Client: What surface does this 94-residue minibinder cover on its target, a DUF3291 domain-containing protein from Bacteroidota?

Target: MEYHLAQANIALFKAPLTDPVMKEFVDFLEPVNRFAEESKGFIWRLKDEQGRSASYIESPFKDDMMAVNISVREDLPSFKDFVYGSVHSYFLRNKKKWFDLKGTSLFVLWWLPKGELPTLEMAKEKLDALEANGASPSAFTLREFFDPTGKKIDV

Starting binder: SLLNELFDKLEKVEDEDDIEKIIDYIKEMIKETKDPEEKAALEEALKAVQEAMKMSDEELQKAIIELLSNHKKNPEVFKKKLALFFNVMLVRNR

The predicted pose of the binder on its target:
């Protein structure tokens, strides 16, 4: 069976997206997301009803300030190319500008059967499993990574 | 390549003094290189770094958005300019 790599992360915004402190982040959202969609191996990302960033979607995690991101890429190399690229690296290195670092901030990876798409419920289940049990073949991280057969590998 | 080494150094900058050291390094390499194509590339890189240092954060953000909109036309130029602009913004402690 073929698998694609799914990713989800949550973080608490420092302020509402309408606050001037968030202007840089908001102005980057659409151009950055379009760039991500054009990256090699990109398959899908969670969007609001208007096709915008998931940052505009009310969170099923029951907190309006909770940013939720879900995406699917073909494989690990495609994911690493995007994550270690300058665009993603800038947002990661500037996370404290826009996100409350003392709040909830979680990140999870899992293998998704080809042809399936994740849901917010699935992403929540994966995040909860990682939090409760640590990394496993069903929900993992780059630090503790598992291939589609469930074998732990160094990445 | 010397350009790849320069952009690797840009990825590791922590403050504006590190960028000034990179500028001095490029100037030294321009004096030492005898290859006209390499020298022209280094001179272009120097100009780009010096220009980026003079741009405001608002100007840098607009330039980045324009680069993202045109990223398919010159992929290598895109990557290098993007890294430069993001790292200048990062070191300014905004």
């Amino acid at each position: 069976m073929e698998y694609h790599l799914a990713q989800a992360n949550i973080a608490l915004f420092k302020a509402p997206l309408t606050d001037p402190v968030m202007k840089e982040f908001v102005d980057f959202l659409e151009p950055v997301n379009r760039f991500a969609e054009e990256s090699k191996g990109f398959i899908w990302r969670l969007k609001d009803e208007q096709g915008r960033s998931a940052s505009y979607i009310e969170s099923p995690f029951k907190d309006d300030m909770m940013a939720v991101n879900i995406s699917v890429r073909e494989d690990l190399p495609s994911f690493k190319d995007f994550v270690y690229g300058s665009v993603h690296s800038y947002f990661l290195r500037n996370k404290k500008k826009w996100f409350d670092l003392k709040g909830t901030s979680l990140f999870v990876l899992w293998w998704l059967p080809k042809g399936e798409l994740p849901t917010l419920e699935m992403a929540k289940e994966k995040l909860d499993a990682l939090e409760a049990n640590g990394a496993s073949p069903s929900a993992f991280t780059l630090r503790e990574f598992f291939d589609p057969t469930g074998k732990k590998i160094d990445v | 390549s010397l350009l790849n080494e320069l952009f690797d150094k840009l990825e590791k900058v922590e403050d504006e003094d590190d960028i000034e050291k990179i500028i001095d390094y490029i100037k030294e390499m321009i004096k030492e290189t005898k290859d006209p194509e390499e020298k022209a590339a280094l001179e272009e890189a120097l100009k780009a770094v010096q220009e980026a240092m003079k741009m405001s954060d608002e100007e840098l953000q607009k330039a980045i958005i324009e680069l993202l909109s045109n990223h398919k036309k010159n992929p290598e130029v895109f990557k290098k300019k993007l890294a430069l602009f993001f790292n200048v913004m990062l070191v300014r402690n905004r």

Consultant: Binder helices 4 and 5 cover a helical patch of the target, with nonpolar F28, P31, F35 and V87, aromatic Y90, and polar residues including E24, E38, S86 and R93. Every structure here, and every gain, loss or neutral result, is computed rather than measured. Each candidate is built on and compared with the reference, the best design so far.

Client: Suppose L68->V/M89->Y goes into the binder. What happens?

Consultant: Binding is predicted to weaken greatly. In the reference, L68 rests against target P31 and F35, and M89 against Y90. The candidate cannot be placed reliably; shorter valine may leave a gap, or tyrosine may crowd its neighbours.

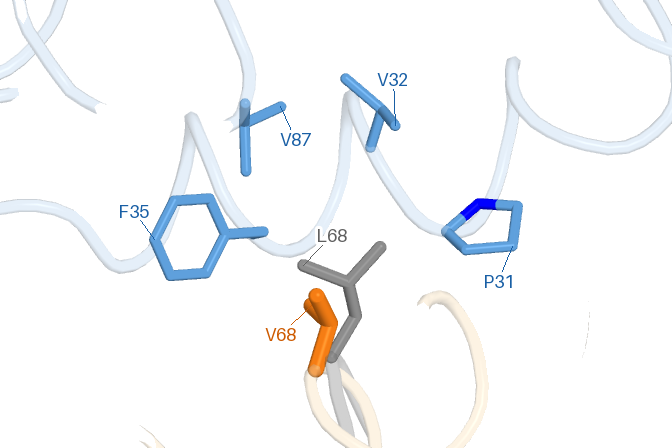
L68->V overlaid on the reference pose near target P31, V32, F35 and V87, with the old side chain gray, the new orange and target residues blue. In every panel, a dashed line is a polar contact in that particular model; the text goes by what most predictions agree on, which may be fewer bonds.

Client: E11->A/L82->K: good idea or bad?

Consultant: Bad; predicted binding drops. Binder E11 only grazes target S86 and R93, while L82 sits against S86. The new arrangement is uncertain, but burying lysine's charge could be costly.

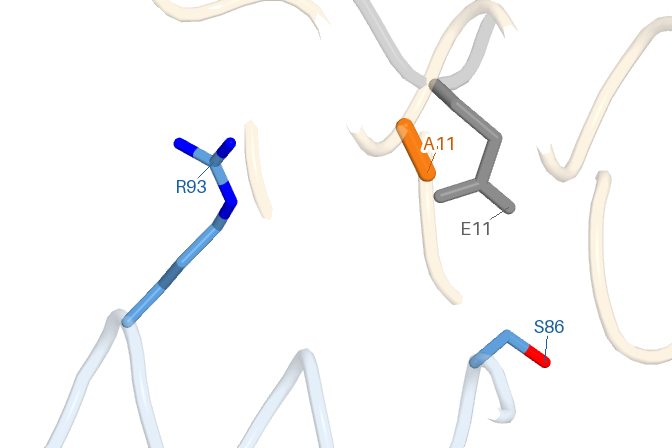
E11->A near target S86 and R93.

Client: Is I65->L/F78->R harmful or helpful?

Consultant: Neither; it is predicted to be roughly neutral. Leucine keeps isoleucine's contacts with target F28 and P31. Arginine still lies against F35 and adds a salt bridge to E38, but binder Q61 loses target E24, perhaps offsetting that. The reference stays.

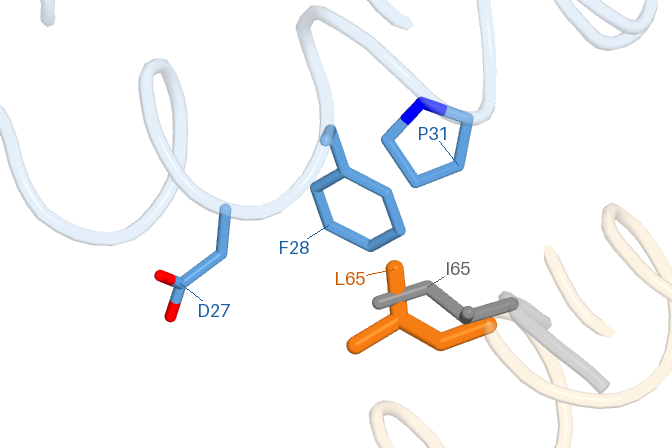
I65->L beside target D27, F28 and P31.

Client: What would I64->Y/L68->G do to binding?

Consultant: It is expected to weaken it severely, leaving no dependable pose. Binder I64 normally meets target F28. Glycine removes the side chain covering P31 and F35 and may loosen helix 4, though tyrosine's bulk could also matter.

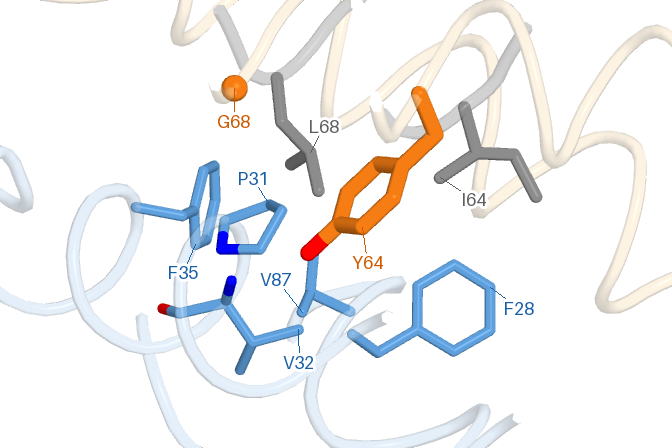
I64->Y/L68->G facing target F28, P31 and F35.

Client: Is F78->I/F86->L a good or bad idea?

Consultant: Neither, really; modelled binding holds steady, and the reference stands. Position 78 lets go of target F35, which binder L82 picks up. Leucine at 86 loses target F28 but keeps S86, V87 and Y90, suggesting a ring is dispensable there.

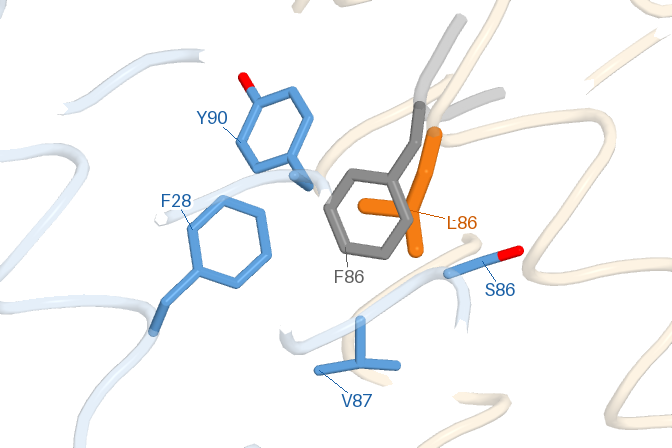
F86->L among target F28, S86, V87 and Y90.

Client: Does M89->W harm or help the complex?

Consultant: It is predicted to harm it greatly. Flexible methionine fits against target Y90, whereas tryptophan yields no trustworthy placement. Its large, rigid rings plausibly do not fit.

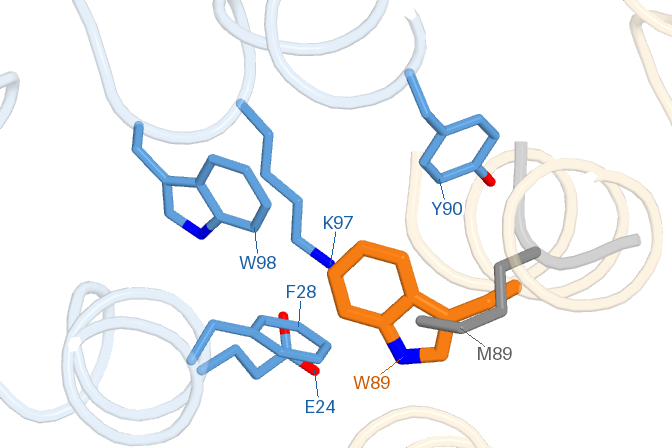
M89->W near target E24, F28, Y90 and W98.

Client: Suppose the binder carries I65->V/K72->H. What follows?

Consultant: Predicted binding is much weaker. I65 normally touches target F28 and P31, and K72 reaches E38. Both replacements may fall short, but without a reliable pose or separate mutations, neither can be blamed alone.

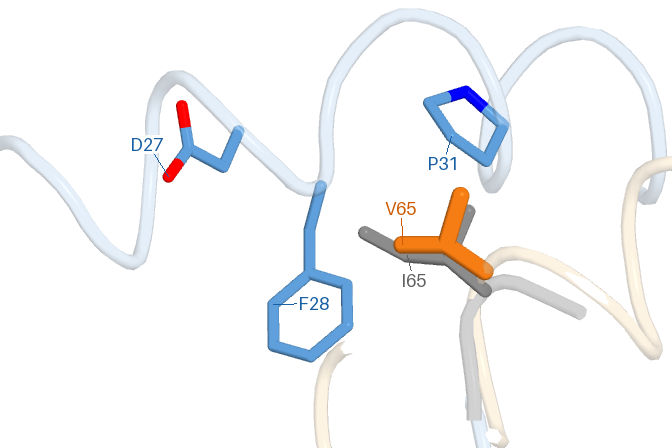
I65->V beside target D27, F28 and P31.

Client: L68->M/F86->R: good or bad for binding?

Consultant: Bad; expected affinity falls sharply, and the new contacts are unclear. Arginine puts a charge where binder F86 meets target F28, V87 and Y90, probably a poor match. Methionine may also fit P31 and F35 less well than leucine.

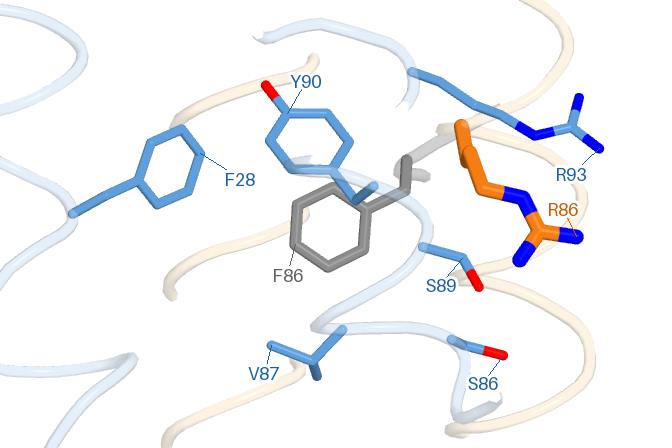
F86->R among target F28, V87, Y90 and R93.

Client: Is E11->R/K72->L harmful or helpful?

Consultant: Roughly neutral in the prediction, so neither is kept. Binder position 11 goes from brushing target R93 to hydrogen bonding with it through the backbone, and leucine retains lysine's contact with E38. Binder L82 and F86 lose target S86, possibly cancelling any gain.

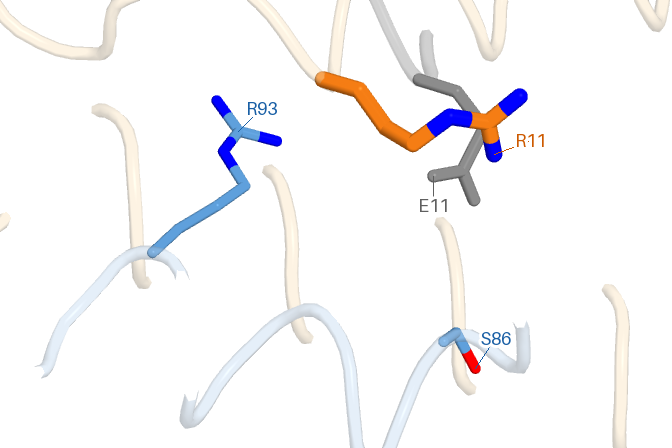
E11->R near target S86 and R93.

Client: What happens if H71->W/F86->I is introduced?

Consultant: Modelled binding suffers badly, with no settled pose. Binder H71 lies against target F35 and hydrogen bonds to E38, an arrangement tryptophan may disrupt. Isoleucine, branching near the backbone, may also suit position 86 less than phenylalanine or leucine.

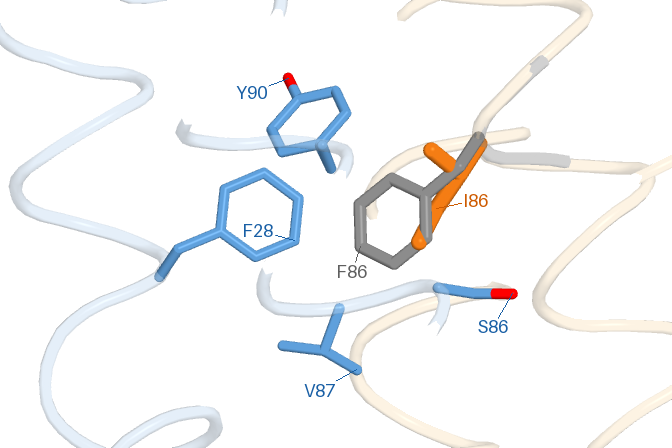
F86->I among target F28, S86, V87 and Y90.

Client: L82->R: good idea or bad?

Consultant: Bad; computed binding drops steeply. Leucine contacts target S86, and arginine leaves the binder's placement unresolved. Together with the earlier lysine candidate, this suggests that the site, near target F35 and V87, resists long, positively charged side chains.

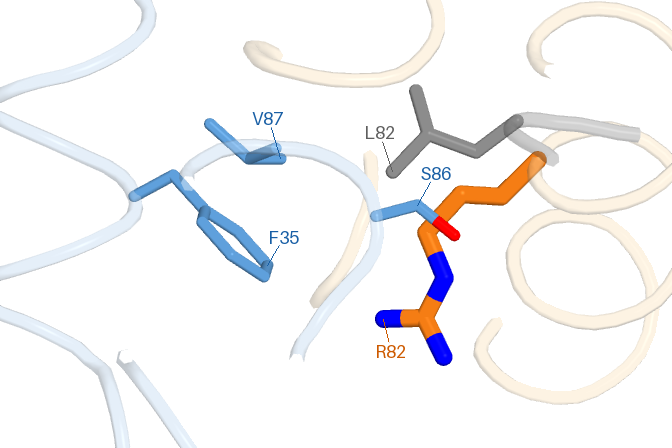
L82->R overlaid on the reference pose near target F35, S86 and V87.

Client: Would H71->R/F78->T hurt or help?

Consultant: Hurt, by the prediction. Both original rings lean on target F35, and histidine also bonds to E38. The new contacts are uncertain, but removing both rings may leave F35 poorly covered.

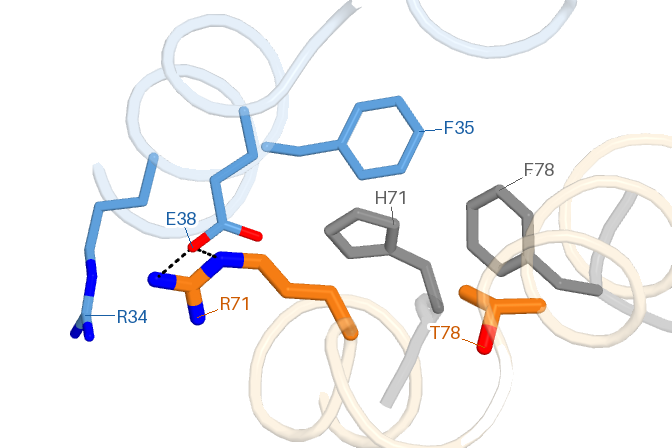
H71->R/F78->T beside target R34, F35 and E38.

Client: Suppose S69->N is introduced. How does binding respond?

Consultant: It is predicted to improve. Serine makes no lasting target contact, while asparagine hydrogen bonds to target R34, presumably because its amide reaches farther from helix 4. This candidate becomes the reference.

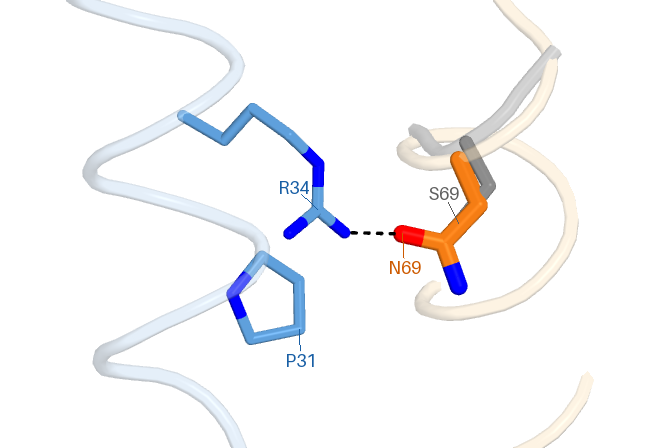
S69->N near target P31 and R34.

Client: L90->W/R94->Q: a good or bad move?

Consultant: Good; predicted affinity rises. Leucine rests on target R93; tryptophan keeps that contact, hydrogen bonds to its backbone and reaches target N94. Binder Q94, in a loop, skims target K96, where arginine has no steady partner. The broad ring and its NH offer a plausible explanation, but the mutations are not separated. Both join N69 in the reference.

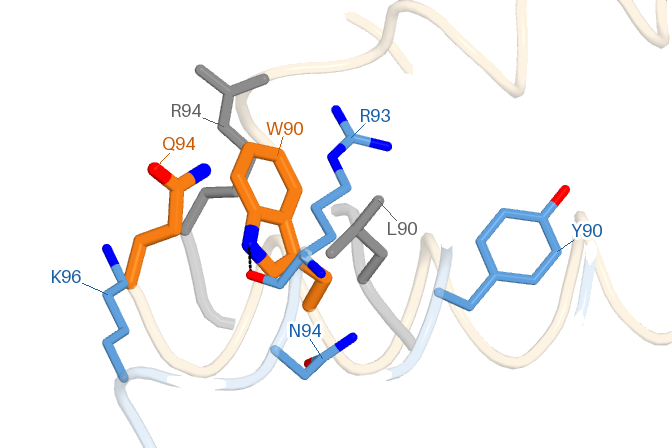
L90->W/R94->Q near target Y90, R93, N94 and K96.

Client: Is F78->T/M89->K harmful or helpful?

Consultant: Helpful, as modelled. In this reference M89 touches target F28; lysine lies along F28, Y90 and E24 and forms a salt bridge with E24. A slender chain with a charged tip may suit a site that disfavors rings. T78 gives up target F35, but binder L82 takes it over, and binder K72 gains a salt bridge to E38. Both mutations carry forward, with individual credit unknown.

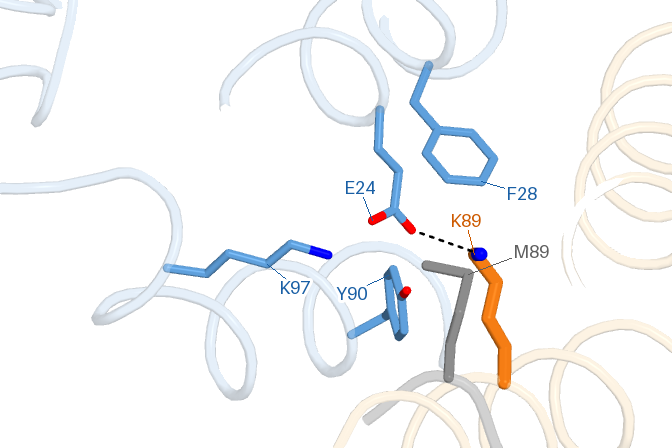
M89->K among target E24, F28, Y90 and K97.

Client: What would binding do with N93->D?

Consultant: It is expected to change very little. Binder N93 only brushes target Y90. Aspartate hydrogen bonds to target Y90 and N94 and pairs with K97, but also approaches negatively charged E24. Repulsion may cancel the gains, and the reference stays.

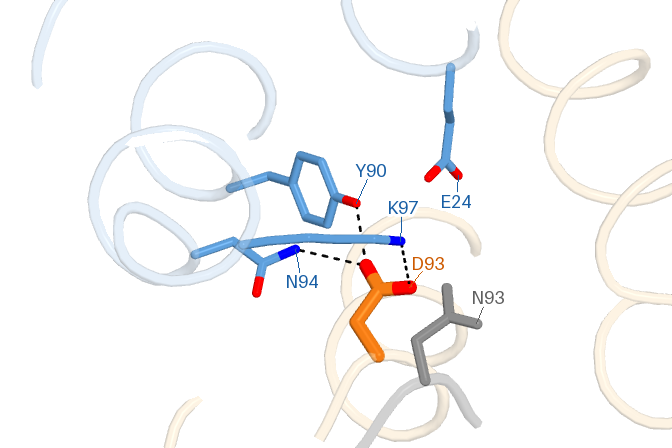
N93->D near target E24, Y90, N94 and K97.

Client: K79->E/N93->D: good idea or bad?

Consultant: Neither; expected binding holds steady. Binder position 79 trades a faint touch on target S86 for contact with F35. Aspartate again sits near both target K97 and E24, while binder K72 loses its salt bridge to E38. Neither mutation is kept.

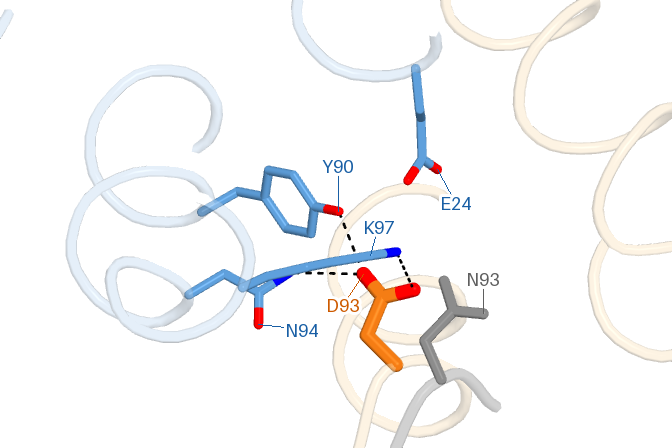
N93->D with target E24, Y90, N94 and K97.

Client: Which design comes out best overall?

Consultant: The one carrying S69->N/F78->T/M89->K/L90->W/R94->Q. It is predicted to bind far better than the start, with a confidently modelled interface.

Its sequence: SLLNELFDKLEKVEDEDDIEKIIDYIKEMIKETKDPEEKAALEEALKAVQEAMKMSDEELQKAIIELLNNHKKNPEVTKKKLALFFNVKWVRNQ

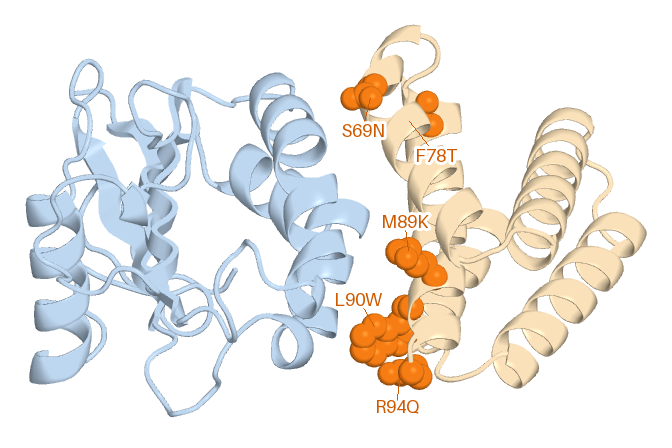
The whole final complex, target pale blue and binder pale orange, with side chains that differ from the start as orange spheres.

Client: So what does this target want from a binder?

Consultant: The predictions favor a nonpolar centre: binder I64, I65 and L68 over target F28, P31 and F35, binder L82 against F35, and binder F86 against F28, V87 and Y90. Leucine appears tolerable at 65 and 86, and position 78 can do without its ring.

Around that centre, they favor matched polar partners: binder Q61 with target D27, N69 with R34, H71 and K72 with E38, N87 with R93, and flexible K89 with E24. Binder W90 adds a broad ring against target Y90 and R93.

They argue against positive charge at binder 82 and bulky rings at 89. Shrinking 65 or 68, replacing H71, or putting arginine or isoleucine at 86 also looks risky, though that evidence comes only from paired mutations. Extra polar contacts may bring nothing when they place an acid beside target E24.